# A nanobody against a Chromatium okenii DUF1566 protein

This site posed a mixed chemical problem: a loop-rich surface where nonpolar side chains lay among lysines and exposed backbone groups, calling for both close packing and well-placed hydrogen bonds. The target was a DUF1566 domain-containing protein from Chromatium okenii.

Target sequence: MNTAAFGTIKPVKWSAAIWLCWAFFHCAMAADIPSAADRCVGGVAETTPSTDFATIDDGSRVLHKPTTLEWQSCALGQKWNAANGICDGKPQIFSWAQVTRLTATLTDNWRLPTDAELLSIVEKCHLAPAINTQVFPNTPGTLFWSASLDKGSVERIWSVSFFTGKPHRPGKIQTAKIRLVRGTFKPPAP

Starting nanobody: QVQLVESGGGLVQAGGSLRLSCAASGITDDIDAVGWYRQAPGKERELVAGIYVDNGLTYYADSVKGRFTISRDNAKNTVYLQMNSLKPEDTAVYYCAAADTSRRSGYYWGQGTQVTVSS

The predicted pose of the binder on its target:
Amino acid sequence: MNTAAFGTIKPVKWSAAIWLCWAFFHCAMAADIPSAADRCVGGVAETTPSTDFATIDDGSRVLHKPTTLEWQSCALGQKWNAANGICDGKPQIFSWAQVTRLTATLTDNWRLPTDAELLSIVEKCHLAPAINTQVFPNTPGTLFWSASLDKGSVERIWSVSFFTGKPHRPGKIQTAKIRLVRGTFKPPAP
Amino acid sequence: QVQLVESGGGLVQAGGSLRLSCAASGITDDIDAVGWYRQAPGKERELVAGIYVDNGLTYYADSVKGRFTISRDNAKNTVYLQMNSLKPEDTAVYYCAAADTSRRSGYYWGQGTQVTVSS
């Protein structure tokens, strides 16, 4: 016999205060911090609009139609949560030695992407993270390993940062995240 | 779940120095990177400097290399931006942002702190 008590709160001269809170709240929201989901930087058009993706299964995978690549929606180590459309848990951190062992065990044509493939899902109009988070929720803003070897240095591997939206060449002793891909890459039209 | 509070902005003469602080509170276990962004009037917000939590690697925009230094104090959950040899072109609102995988959108933003460099 427990009733949830919704205490009625009697408003006391709230009309002006609510108006000022609305105005102050509205001004604070408008003070140079746009919604990350809705604002593109510098008039740059979206390069990975959500309409370019088709969800597969319960949304745990997505097809990027322009490149014909299928991506896992979550970074490796996270778990897809279909009920909420998010990626739960911490992404796994990999050294390059761990990457080479992992890739030897992958099935169903899942593989490490090339640097060009990772760059194809960089959202150039977003600052943070530089990815479409409606499609790739909970993406770490860090380095992601690619399968692209640095021909100029055996000690470095090409990677893409979704913090900077740019390619990097960390040393093999560094750590990074993984997003798996499959399919045949069709480079975007120029 | 994470709150970022910037401090240390203000007015300074050209050639001077300022240190910005970004204090993180709440559940910070899932922060992967912390960055400083700036937005000058009439310009786009740009990434100025960043630090990756897991490996300590840093990033600097070309316009600030050699003048700005990002650092992190793990005990205080605070990231600093030391800004030396300031120029009028550095005048902007500076924002701290944290990459946090517990958020669908992936980031938390601070409210910003004004830096004004007079000639």

All structures and outcomes were computed, not measured. Numbering ran sequentially along each chain, without an antibody scheme, and residues belong to the binder unless marked as the target's. Each mutant was built on and compared with the incumbent, the best design so far.

## 1. Y59F and R104L

Grafting Y59F and R104L onto the starting design greatly loosened its predicted grip. In CDR2, F59 still packed but lacked the hydroxyl that had bonded to target K166. In CDR3, L104 kept only its packing on target I86, losing hydrogen bonds to target G85, Q134 and N138. Either loss of polar contacts could have mattered.

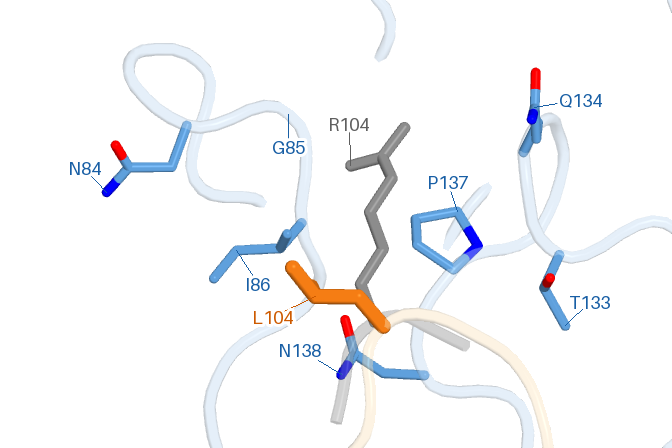
R104L near target G85, I86, Q134 and N138, with the old side chain gray, the new one orange and target residues blue. Dashes in these pictures mark polar contacts in a single prediction; the text counts only contacts that most of the models share.

## 2. A33V and S105V

For A33V with S105V, the computed consequence was a large loss in binding. V33 in CDR1 added target G141 and T142 to alanine's contact with target F163, while position 105 stayed peripheral. Y59 lost its bond to target K166, but the contacts did not clearly explain so large a drop.

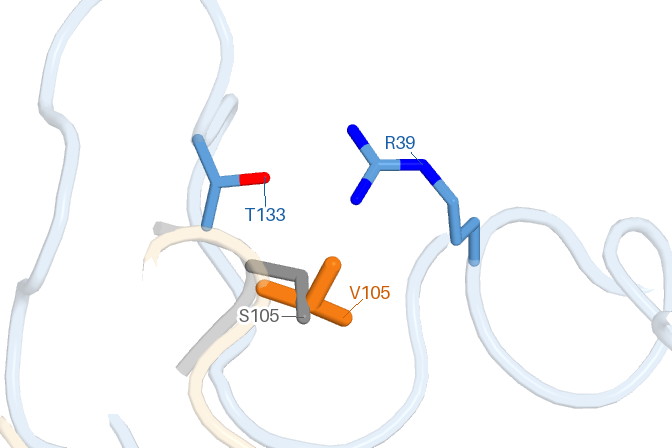
S105V beside target R39 and T133.

## 3. D32P and D54S

The D32P, D54S mutant was predicted to bind far less avidly than the incumbent. Both aspartates, in CDR1 and CDR2, had formed salt bridges with target K177. No reliable pose emerged, plausibly because nothing remained to pair with that lysine, though proline may also have distorted CDR1.

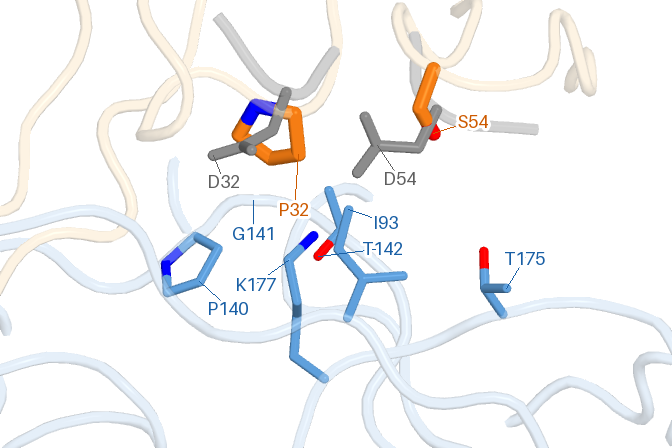
D32P and D54S laid onto the earlier pose, near target I93, P140, T142 and K177.

## 4. N55L and S105R

N55L with S105R sharply weakened the modelled interaction. N55 had hydrogen-bonded to the backbone of target T175, which a leucine side chain cannot do, and arginine added bulk and charge at a marginal position. Without a credible pose, the cause stayed uncertain.

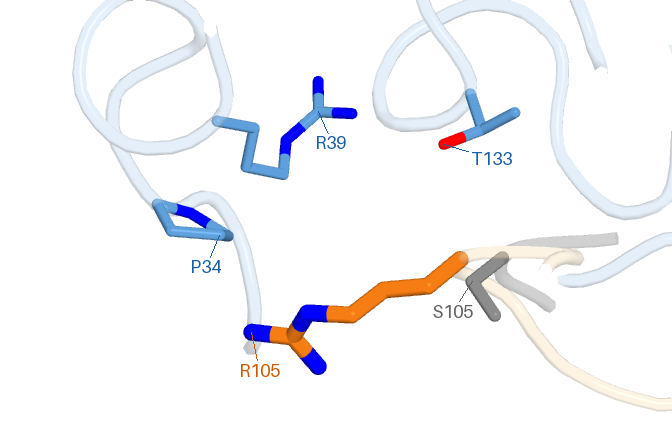
S105R near target P34, R39 and T133.

## 5. D32L and T101S

I judged D32L with T101S a heavy loser for predicted binding. Leucine removed a charge facing target K177, and serine removed a methyl from a CDR3 residue nestled against target P91, N138 and P140. The complex could not be modelled with confidence.

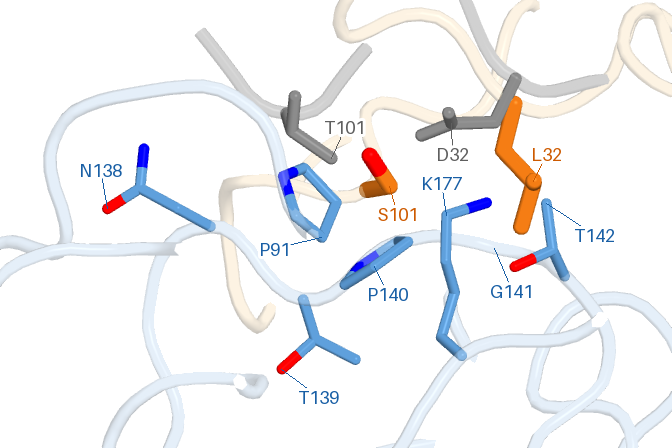
T101S and D32L laid onto the earlier pose, near target P91, N138, P140 and K177.

## 6. A99I and T101I

Against the incumbent, A99I with T101I lost badly on predicted binding. A99 had only grazed target G141, while T101 already fitted against the adjoining loop residues. Two isoleucines may have crowded that loop, but no dependable pose was available to check.

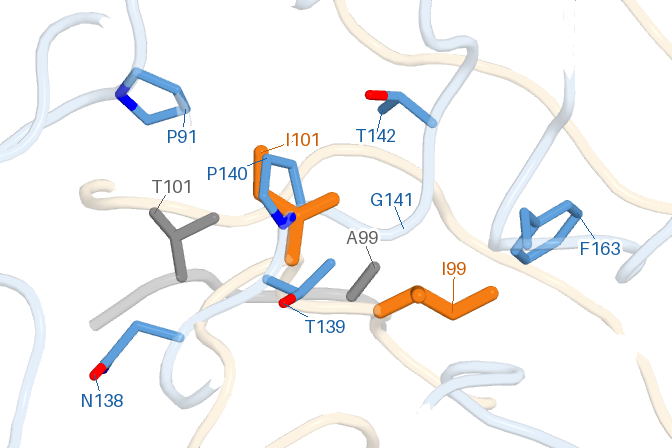
T101I and A99I laid onto the earlier pose, near target N138, P140 and G141.

## 7. D29E and D54Y

Adding D29E and D54Y left the predicted grip much looser, with no settled pose. D29 had bonded to target K90 through its backbone, which glutamate could in principle preserve. I suspected D54Y more, since it put a bulky neutral ring where a carboxylate had met target I93 and K177.

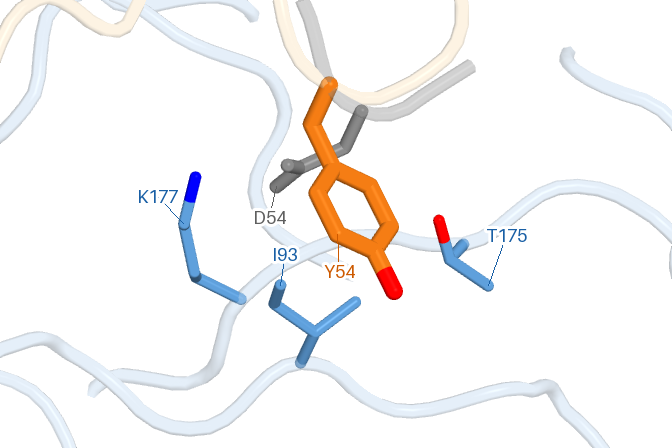
D54Y near target I93, T175 and K177.

## 8. D32G and G35N

D32G with G35N brought a large loss in computed complex formation. Glycine removed the side chain that had rested on target P140 and T142 and paired with target K177. Asparagine added bulk near target F163. The placement was too uncertain to separate these effects.

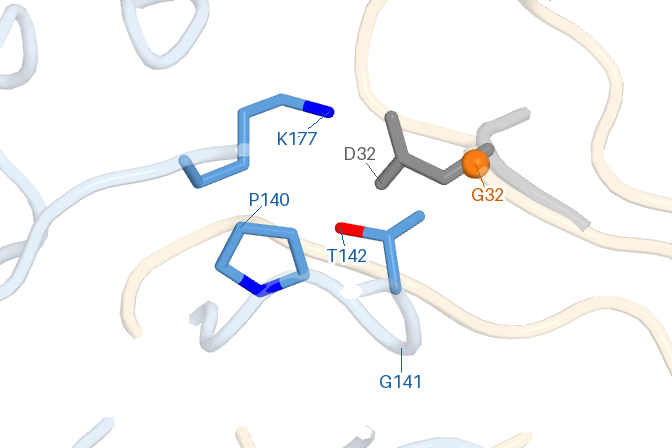
D32G laid onto the earlier pose, near target P140, T142 and K177.

## 9. D32F and Y59Q

The D32F, Y59Q mutant was expected to bind far less avidly and gave no trustworthy pose. Position 32 again lost its charge, and position 59 lost the ring that had lain against target T164. Small, aliphatic and aromatic replacements for D32 had all fared poorly, although each came with another substitution.

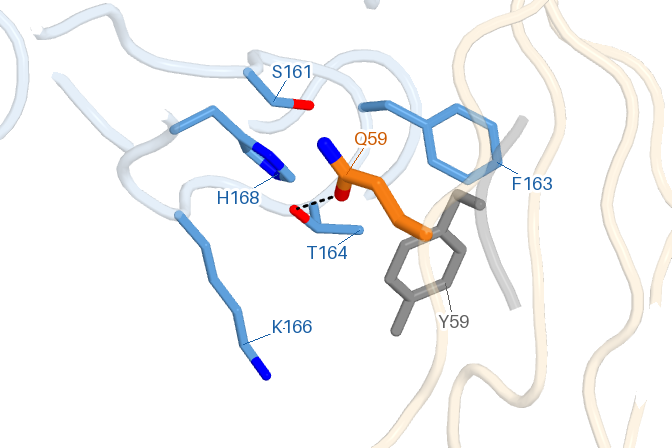
Y59Q near target S161, F163, T164 and K166.

## 10. D29S and Y52E

D29S with Y52E strengthened the predicted interaction, and this mutant became the incumbent. S29 kept the backbone bond to target K90. In CDR2, E52 gave up tyrosine's contacts with target S161 and F163, stayed against target T142, and bonded to the backbone of target L143.

Y59 exchanged its bond to target K166 for one to target S161 and packed on target F163. Removing one ring may have made room for the other, though neither substitution was tested alone.

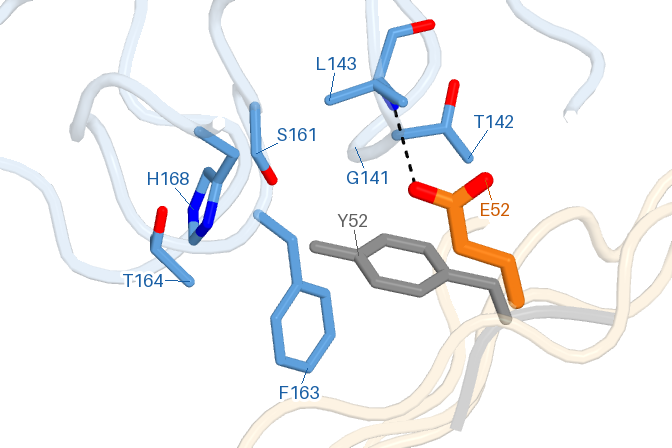
Y52E near target T142, L143, S161 and F163.

## 11. G35Y and R104Y

I rated G35Y with R104Y a major loser for modelled binding. Y35 gained packing on target A128 and F163 and a bond to the backbone of target G141. However, the pose shifted, A33 and Y37 lost packing, and Y104 made no stable contact. The new ring apparently could not compensate for these losses and arginine's missing network.

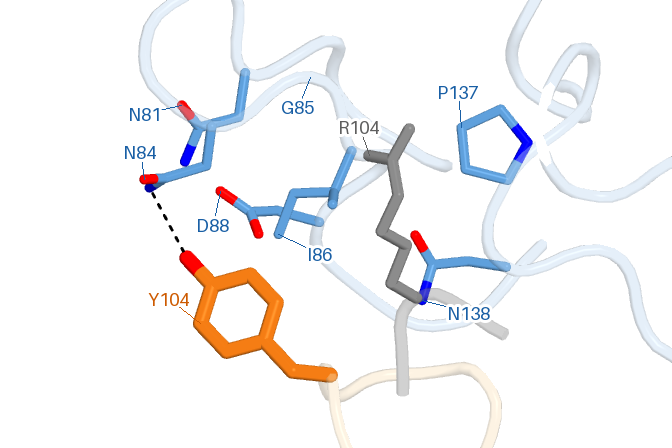
R104Y near target G85, I86, P137 and N138.

## 12. E52L and Y59W

E52L with Y59W fell far behind the incumbent on predicted binding, without a convincing pose. Leucine could not reproduce glutamate's bond to the backbone of target L143. Tryptophan lacked tyrosine's hydroxyl and may have been too wide for the space among target S161, F163, T164 and H168.

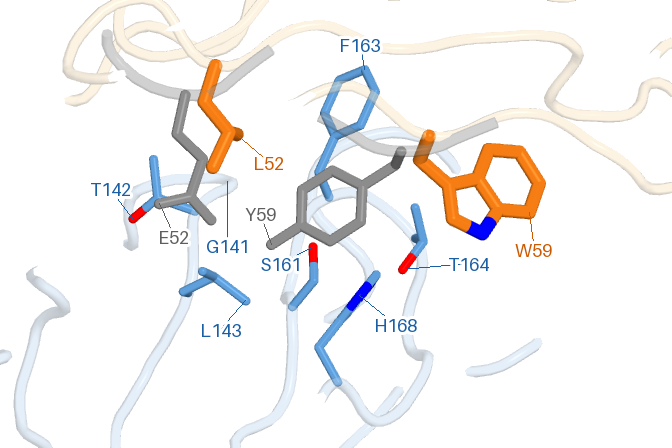
Y59W and E52L near target L143, S161, F163 and H168.

## 13. A99S and Y107A

Grafting A99S and Y107A onto the incumbent improved its predicted grip, and both were carried forward. S99 turned a glancing contact into a hydrogen bond with the backbone of target G141, suggesting room for a small donor where isoleucine had fared poorly. A107 kept target A128 but lost target P129, while framework W109 gained packing on target L127. The new bond, the trimmed CDR3, or both could have helped.

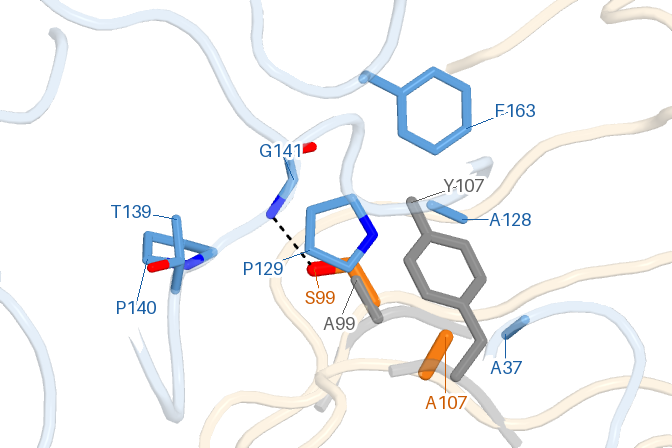
Y107A and A99S near target A128, P129 and G141.

## 14. L57E and Y59I

The modelled consequence of L57E with Y59I was a steep loss in binding. E57 stayed on target L143 and added a bond to target H168, but I59 only brushed the patch that tyrosine had covered and lost the bond to target S161. That loss probably outweighed the new contacts.

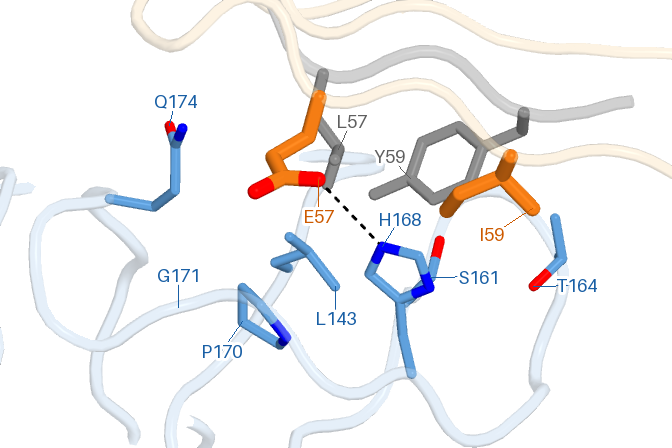
Y59I and L57E near target L143, S161, T164 and H168.

## 15. G35R and L57F

The G35R, L57F mutant was predicted to bind much less avidly. R35 reached target A128 and F163, and F57 added target P170. Meanwhile A33, L47 and A107 each lost packing, suggesting that added bulk, perhaps at position 35, displaced existing contacts.

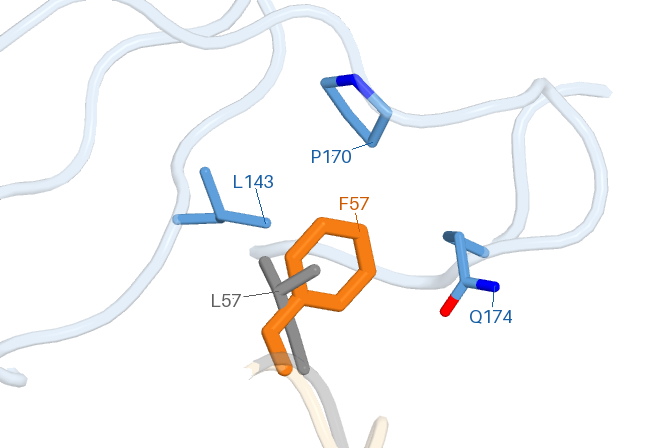
L57F near target L143, P170 and Q174.

## 16. N55Y and R103Q

N55Y with R103Q weakened the computed interaction, though less severely than the other losses. Q103 preserved the backbone bond to target N138, whereas Y55 traded the bond to target T175 for packing on target Q174. That trade was the likelier cause, although the lost arginine charge could have contributed.

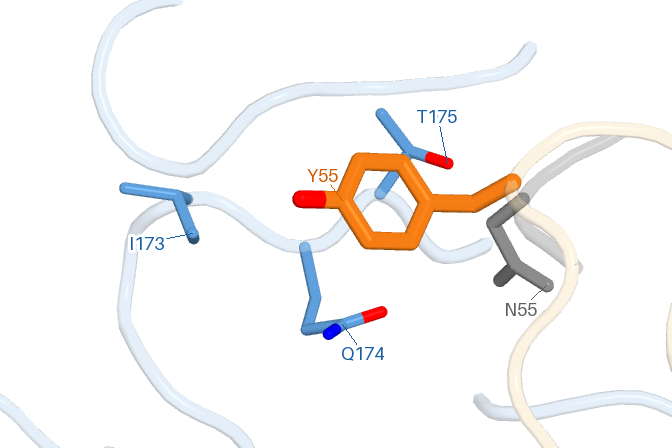
N55Y near target I173, Q174 and T175.

## What the predictions favored

The best design was mutant 13, carrying D29S, Y52E, A99S and Y107A, and its predicted binding was far better than the start's.

Final nanobody: QVQLVESGGGLVQAGGSLRLSCAASGITSDIDAVGWYRQAPGKERELVAGIEVDNGLTYYADSVKGRFTISRDNAKNTVYLQMNSLKPEDTAVYYCAASDTSRRSGAYWGQGTQVTVSS

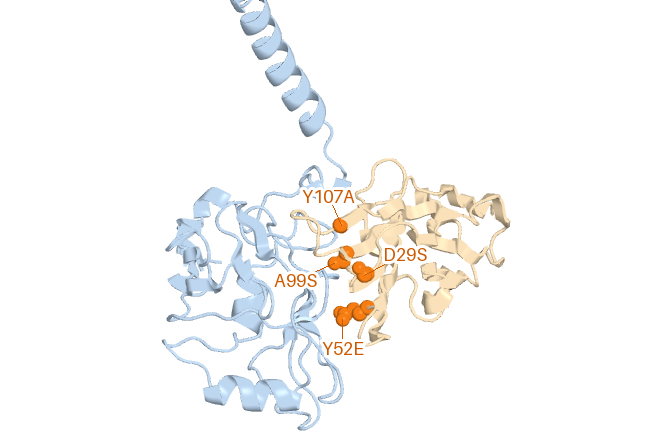
The final complex, with the target pale blue, the binder pale orange and side chains that differ from the start as orange spheres.

Because substitutions came in pairs, individual preferences remained inferences. The predictions favored hydrogen bonds to the target's backbone from E52, N55, S99 and R104, with T101 fitted against target P91, N138 and P140. They favored aspartate at 54, paired with target K177, and at 32, although D32 retained only its packing in the final model.

Position 59 appeared to need tyrosine, offering a ring to target F163 and a hydroxyl to target S161. L57 covered target L143, while framework Y37, R45, L47 and W109 packed around target L127 and F163. Small residues sufficed at 29 and 107.

The changes to avoid were enlarging G35, adding bulk at 99 or 101, and exchanging the hydrogen-bonding side chains for hydrophobic ones. Extra packing repeatedly failed to improve predicted binding when established contacts were lost.